# Designing a minibinder against a bacterial HD/PDEase domain-containing protein

The target is a bacterial HD/PDEase domain-containing protein.

Target sequence: MTKSLNIEFEKAVRLIADFFPVSDENTRKPVLFHDIRVGVYLYENNYSREIVLAGVLHDILEFSSAGEEMIREEFGDAVLNIVFACTKDDTIEDSEEKANDMSNRCVECGQDALIVKTADTLDSFKYYTATESKEQLENHCLRYAKAIMNYKPESFDDKIFDELKKWLQNINPEN

Starting binder sequence: LSFDLGRPGESRLAADQRVFNEALEYLEEGEVLAFFQELAALPPRPKSAREPFDVFERVKRRSAQ

All structures and effects on binding described here are predictions from modelled interfaces, not measurements.

## Trial 1

Problem: The starting binder is the first template, the design to beat. What does L24E+Q37R+F53Y do to it?

Solution: The edits are predicted to be very harmful. In the template, binder Leu24 meets target Arg14, Gln37 hydrogen-bonds to target Glu44, and Phe53 rests against target Phe33. The new charges look complementary, but the variant cannot be placed reliably on the target, so its contacts cannot show which edit is responsible.

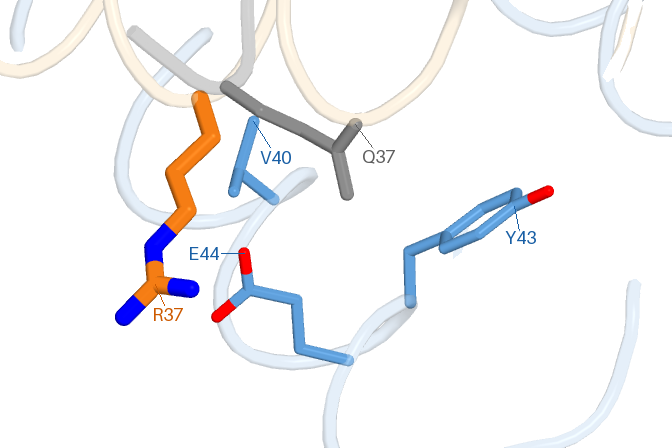
Q37R beside target Val40, Tyr43 and Glu44, with the old side chain gray, the new one orange and target residues blue. In every panel, a dashed line is a polar contact in that particular model; only those that persist from model to model count as bonds in the text.

## Trial 2

Problem: How does A14K+E29K+F36M fare?

Solution: The modelled interface deteriorates sharply, leaving no dependable pose. Binder Ala14 and Glu29 only graze the target, whereas Phe36 in helix 2 lies against target Phe9, Glu10 and Val13. That makes F36M a suspect, although the added lysines could also be to blame.

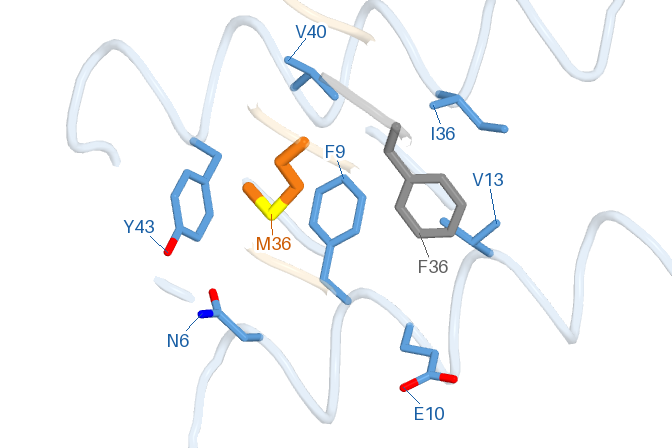
F36M among target Phe9, Glu10, Val13 and Ile36.

## Trial 3

Problem: What follows from D16M+E29G+A40E?

Solution: This is a predicted loss. Binder Met16 keeps the contact with target Phe33, and the Gly29 backbone bonds to target Glu10. Binder Glu40 forms a salt bridge with target Arg37 but gives up alanine's contact with target Val40. The pose shifts, and binder Phe36 leaves target Phe9 and Val13. The new contacts may not repay that disturbed packing.

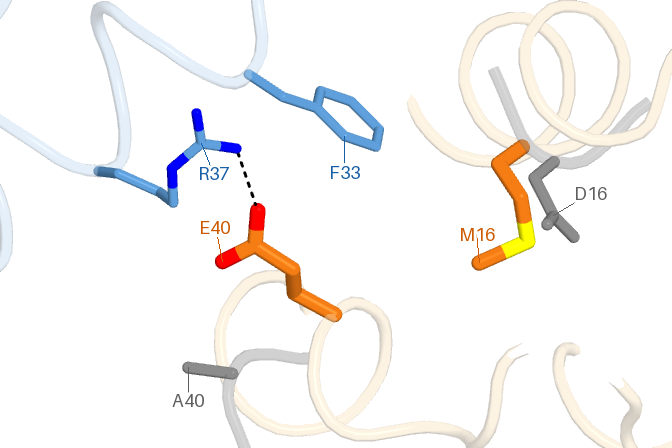
A40E and D16M with target Phe33 and Arg37, the old binder laid onto the new pose.

## Trial 4

Problem: Binder Pro52 sits in helix 3. What does P52V do?

Solution: It is predicted to boost binding greatly, and the variant becomes the template. Neither proline nor valine touches the target steadily here. Elsewhere, binder Pro44 gains contact with target Arg37 and Lys126, and binder Pro46 with target Tyr127. The effect is probably indirect: removing proline's backbone constraint may let the preceding loop settle against the target.

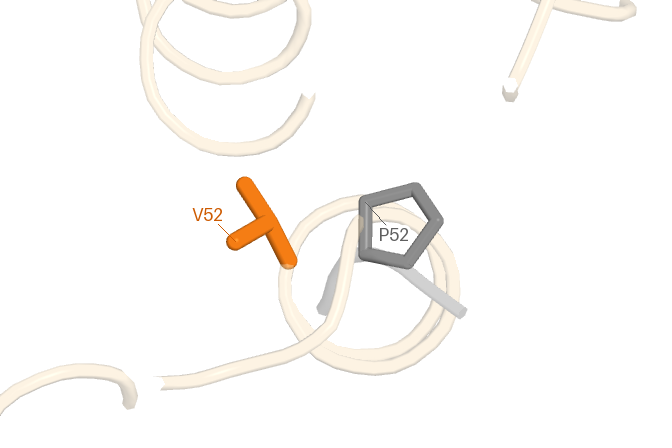
P52V, with the old binder laid onto the new pose.

## Trial 5

Problem: What happens with L13Y, in binder helix 1?

Solution: The edit is predicted to be harmless, and the template stays. Leucine touches target Ser23 and Pro30, and tyrosine also reaches Asp24 and Glu25 in the same loop. Covering more of this polar surface apparently adds little.

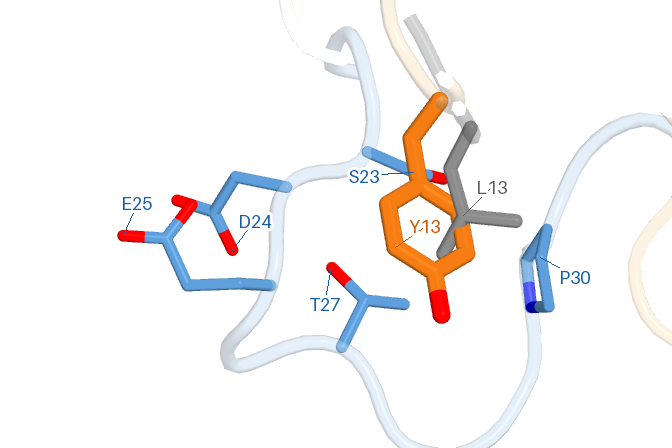
L13Y beside target Ser23, Asp24, Glu25 and Pro30.

## Trial 6

Problem: One helical turn along, what is the effect of Q17F?

Solution: It is predicted to destabilize the complex severely. Binder Gln17 hydrogen-bonds to the target backbone at Pro21 and Ser23 and to the Ser23 side chain, while touching target Leu32. With phenylalanine, no reliable pose emerges. A bulky, wholly nonpolar ring probably fits poorly against these polar groups.

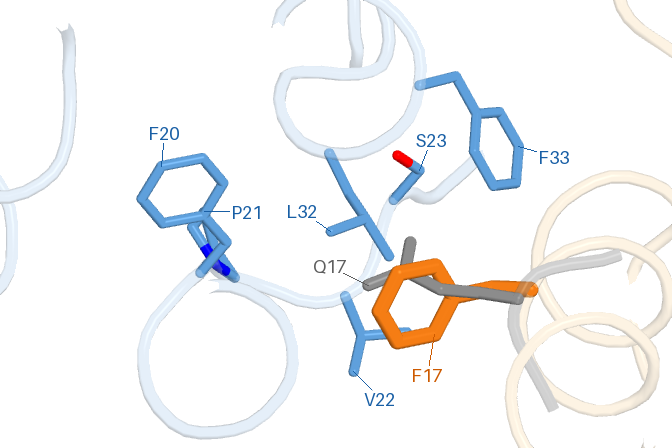
Q17F near target Pro21, Val22, Ser23 and Leu32.

## Trial 7

Problem: How does the template respond to L13R+F36Y+A40R?

Solution: The predicted loss is large, and the binder has no convincing placement. Arginine replaces both the leucine beside target Pro30 and the alanine beside target Arg37 and Val40. Binder Tyr36 adds a hydroxyl where phenylalanine meets nonpolar target Phe9, Val13 and Ile36. Crowding, charge repulsion and a buried hydroxyl are all plausible causes, but none is isolated.

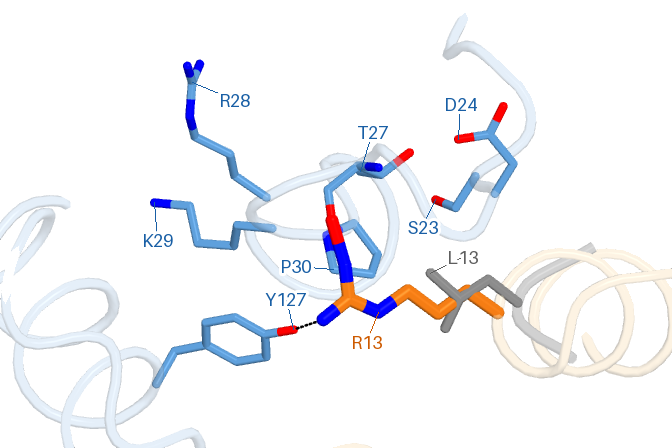
L13R near target Ser23, Arg28, Lys29 and Pro30.

## Trial 8

Problem: What does Q17H do in binder helix 1?

Solution: Predicted binding is essentially unchanged, so the template keeps glutamine. Histidine loses the hydrogen bonds to target Pro21 and Ser23 but nestles against target Val22 and Leu32. Those bonds therefore seem replaceable. Histidine may be tolerated better than phenylalanine because its ring is smaller and polar.

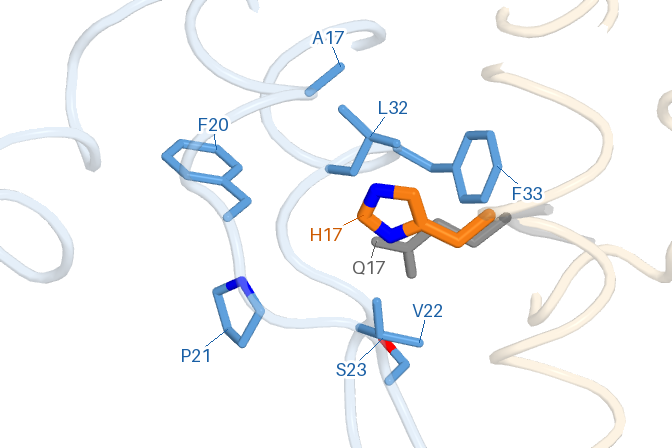
Q17H among target Pro21, Val22, Ser23 and Leu32.

## Trial 9

Problem: What comes of V32A, in binder helix 2?

Solution: The modelled interface improves, and V32A joins P52V in the template. Alanine keeps valine's contact with target Glu10 and adds a hydrogen bond to it from the backbone. The binder's Leu27 backbone also bonds to target Arg14, and its Gln37 reaches target Val40. The gain may come from a subtle reseating of the helix and adjoining loop.

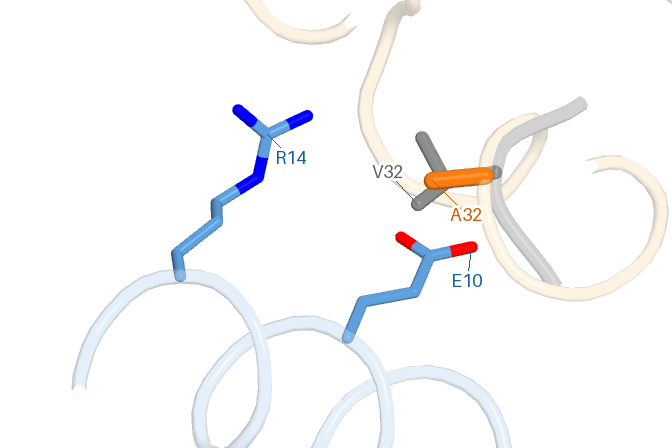
V32A beside target Glu10 and Arg14.

## Trial 10

Problem: How does D16A+E29D+A32V compare with this template?

Solution: The set is predicted to be harmless but is not carried forward. Binder Ala16 still touches target Phe33, as binder Lys47 and Val52 now do. Binder Asp29 leaves target Ile7 and sits near the like charge of target Glu10, while the backbone bonds from binder residues 27 and 32 disappear. Gains and losses may cancel.

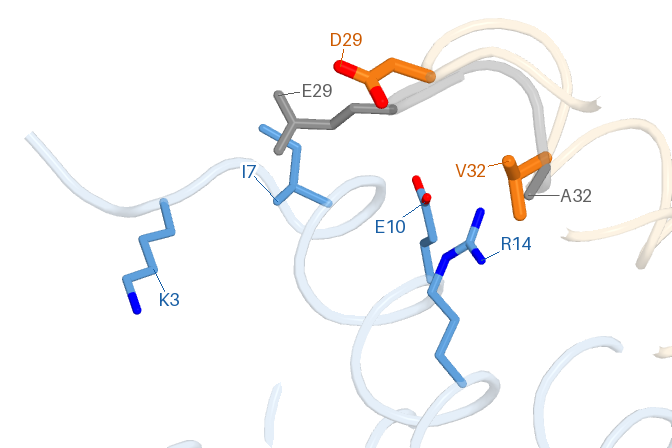
A32V and E29D near target Ile7, Glu10 and Arg14.

## Trial 11

Problem: What is the result of E29Q+L33V+P44I?

Solution: There is no clear predicted gain or loss, and the template stands. Binder Gln29 still meets target Ile7, and Val33 retains leucine's packing against target Asn6, Phe9 and Tyr43, though not its backbone bond to target Glu10. Binder Ile44 stays on target Tyr127 and Ala130, trading proline's other contacts for a backbone bond to target Arg37. Preserving much of the packing may be enough.

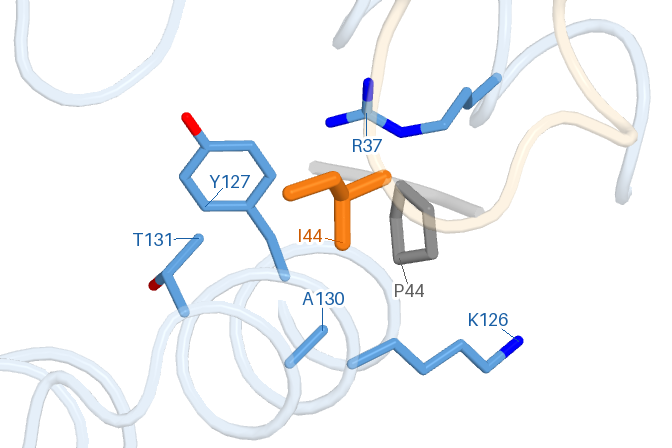
P44I near target Arg37, Lys126, Tyr127 and Ala130.

## Trial 12

Problem: Where does L24Y+L27E+P46I lead?

Solution: It is predicted to diminish binding greatly. In the template, the backbones of binder Leu24 and Leu27 hydrogen-bond to target Arg14. These bonds vanish, although binder Tyr24 touches target Val13 and Arg14 and bonds to the target's Glu10 backbone. Binder Ile46 also loses proline's contact with target Tyr127. Disruption around Arg14 is a possible cause, but the edits are not tested separately.

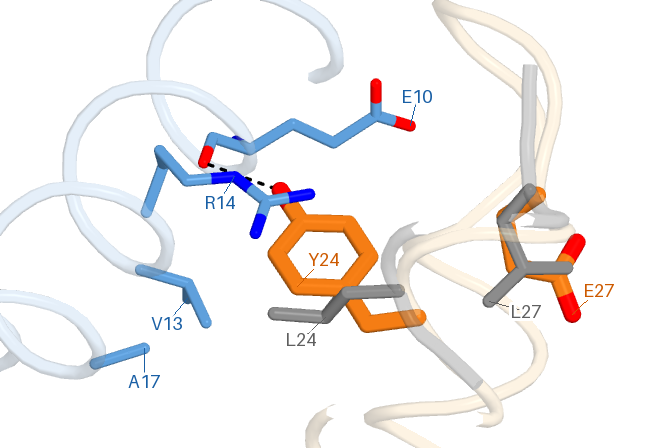
L24Y and L27E near target Glu10, Val13 and Arg14.

## Trial 13

Problem: What does F36V do in binder helix 2?

Solution: The modelled interface holds about level, and the template is unchanged. Valine gives up target Phe9 and Glu10 but keeps target Val13 and Ile36, while binder Leu33 gains packing against Glu10. This hydrophobic patch does not appear to require an aromatic ring.

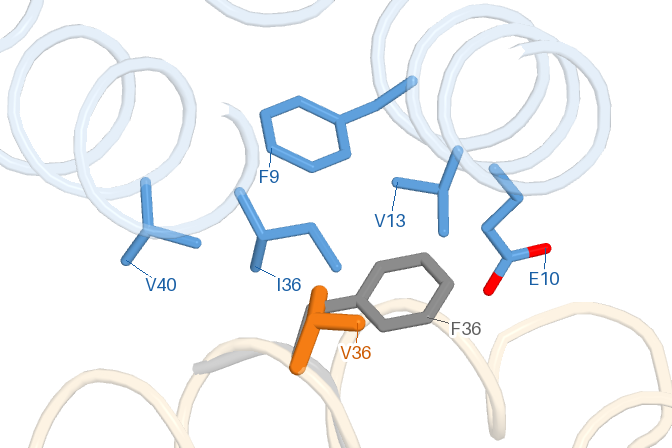
F36V among target Phe9, Val13, Ile36 and Val40.

## Trial 14

Problem: How does S11N+Q17A+V52I turn out?

Solution: The combination is predicted to be harmful. Binder residue 11 stays at the fringe of the interface, and Ile52 gains contact with target Phe33. Binder Ala17 loses glutamine's hydrogen bonds and packing, while its neighbours Leu13 and Asp16 let go of target Pro30 and Phe33, respectively. Q17A is the likeliest cause, since alanine, unlike histidine, offers no substitute contact, but it is not tested alone.

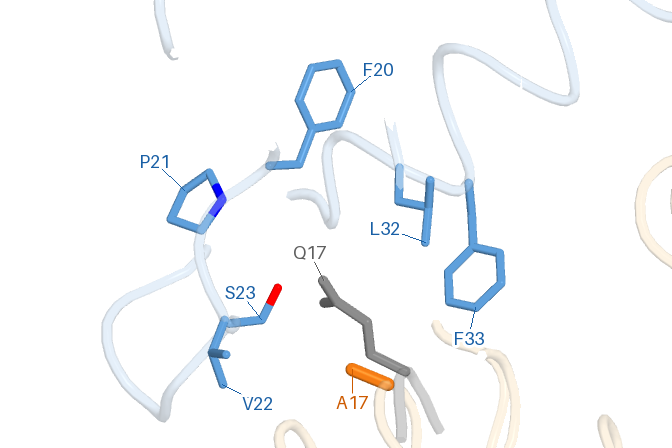
Q17A near target Pro21, Ser23 and Leu32.

## Trial 15

Problem: What is the effect of P44D, in the loop after binder helix 2?

Solution: It is predicted to be harmless, and the template remains. Of proline's partners, target Arg37, Lys126, Tyr127 and Ala130, aspartate keeps only Lys126, and it lies near the like charge of target Asp123. The contacts do not explain why this costs so little.

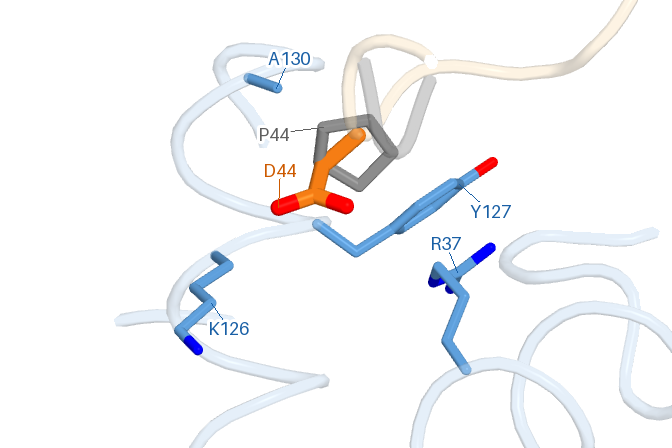
P44D near target Arg37, Lys126, Tyr127 and Ala130.

## Trial 16

Problem: What does A32V+F36V+P44Q produce?

Solution: It is predicted to stabilize the complex and becomes the template. Binder Val32 keeps the backbone bond to target Glu10 and adds target Val13, while Val36 fits against target Val13, Ile36 and Val40. Binder Gln44 lies along target Lys126, Tyr127 and Ala130, with its backbone bonded to target Arg37. Binder Arg45 takes over from Pro46 at target Tyr127 and also reaches target Thr131.

F36V alone makes little difference and P44Q is never tried alone, so the credit belongs to the combination.

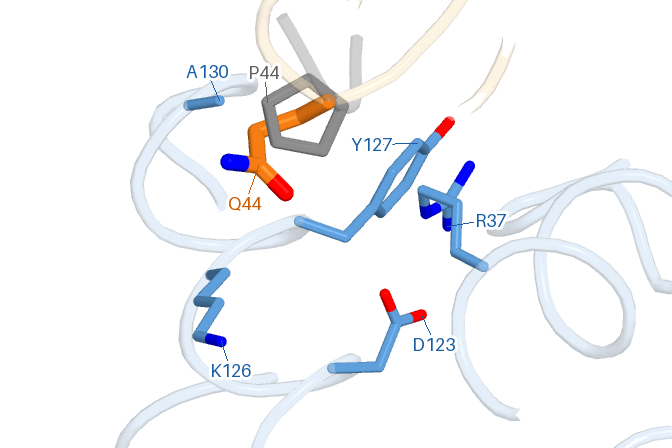
P44Q among target Arg37, Lys126, Tyr127 and Ala130.

## Trial 17

Problem: How does G30I, in the loop before binder helix 2, fare?

Solution: The modelled interface deteriorates, so the template keeps glycine. The Gly30 backbone hydrogen-bonds to target Glu10, whereas isoleucine only brushes target Asn6 and Ile7. Binder Val32 and Leu33 lose their backbone bonds to Glu10 too. Glycine probably permits a turn that presents these backbone groups to the carboxylate.

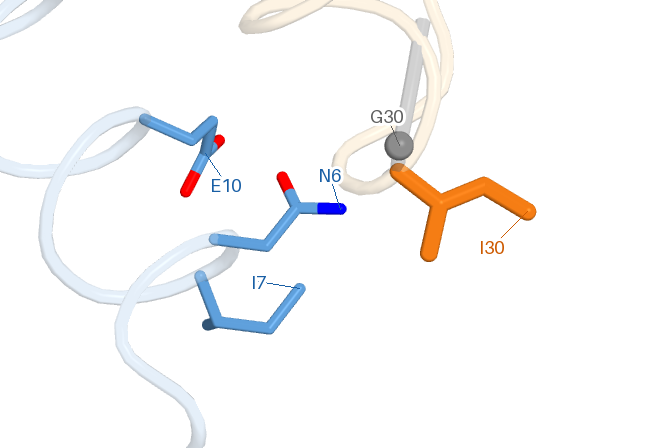
G30I near target Asn6, Ile7 and Glu10.

## What this target wants from a binder

The best design in the series comes from trial 16. It differs from the start by F36V+P44Q+P52V and shows a large predicted gain, with a confidently modelled interface.

Final sequence: LSFDLGRPGESRLAADQRVFNEALEYLEEGEVLAFVQELAALPQRPKSAREVFDVFERVKRRSAQ

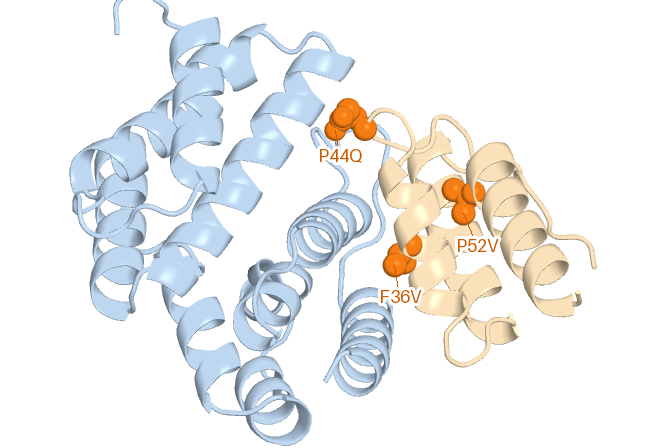
The final complex, with the target pale blue, the binder pale orange and side chains that differ from the start as orange spheres.

The predictions favor a hydrophobic centre, where binder Phe20, Val32, Leu33, Val36 and Ala40 cover target Phe9, Val13, Leu32, Phe33, Ile36, Val40 and Tyr43. Either valine or phenylalanine serves at binder position 36.

Around that centre, they favor glutamine or histidine at binder position 17, facing the target loop from Pro21 to Ser23. They also favor glycine at binder position 30, with nearby backbone groups available to target Glu10 and Arg14. Valine in place of proline at binder position 52 gives the largest predicted gain from a single edit. Binder position 44 accepts varied side chains, and position 13 takes leucine or tyrosine.

The predictions argue against phenylalanine at binder position 17 and isoleucine at 30. Alanine at 17, methionine or tyrosine at 36, charged residues at 40, and replacements for Leu24 or Leu27 also warrant caution, though that evidence comes only from combined edits.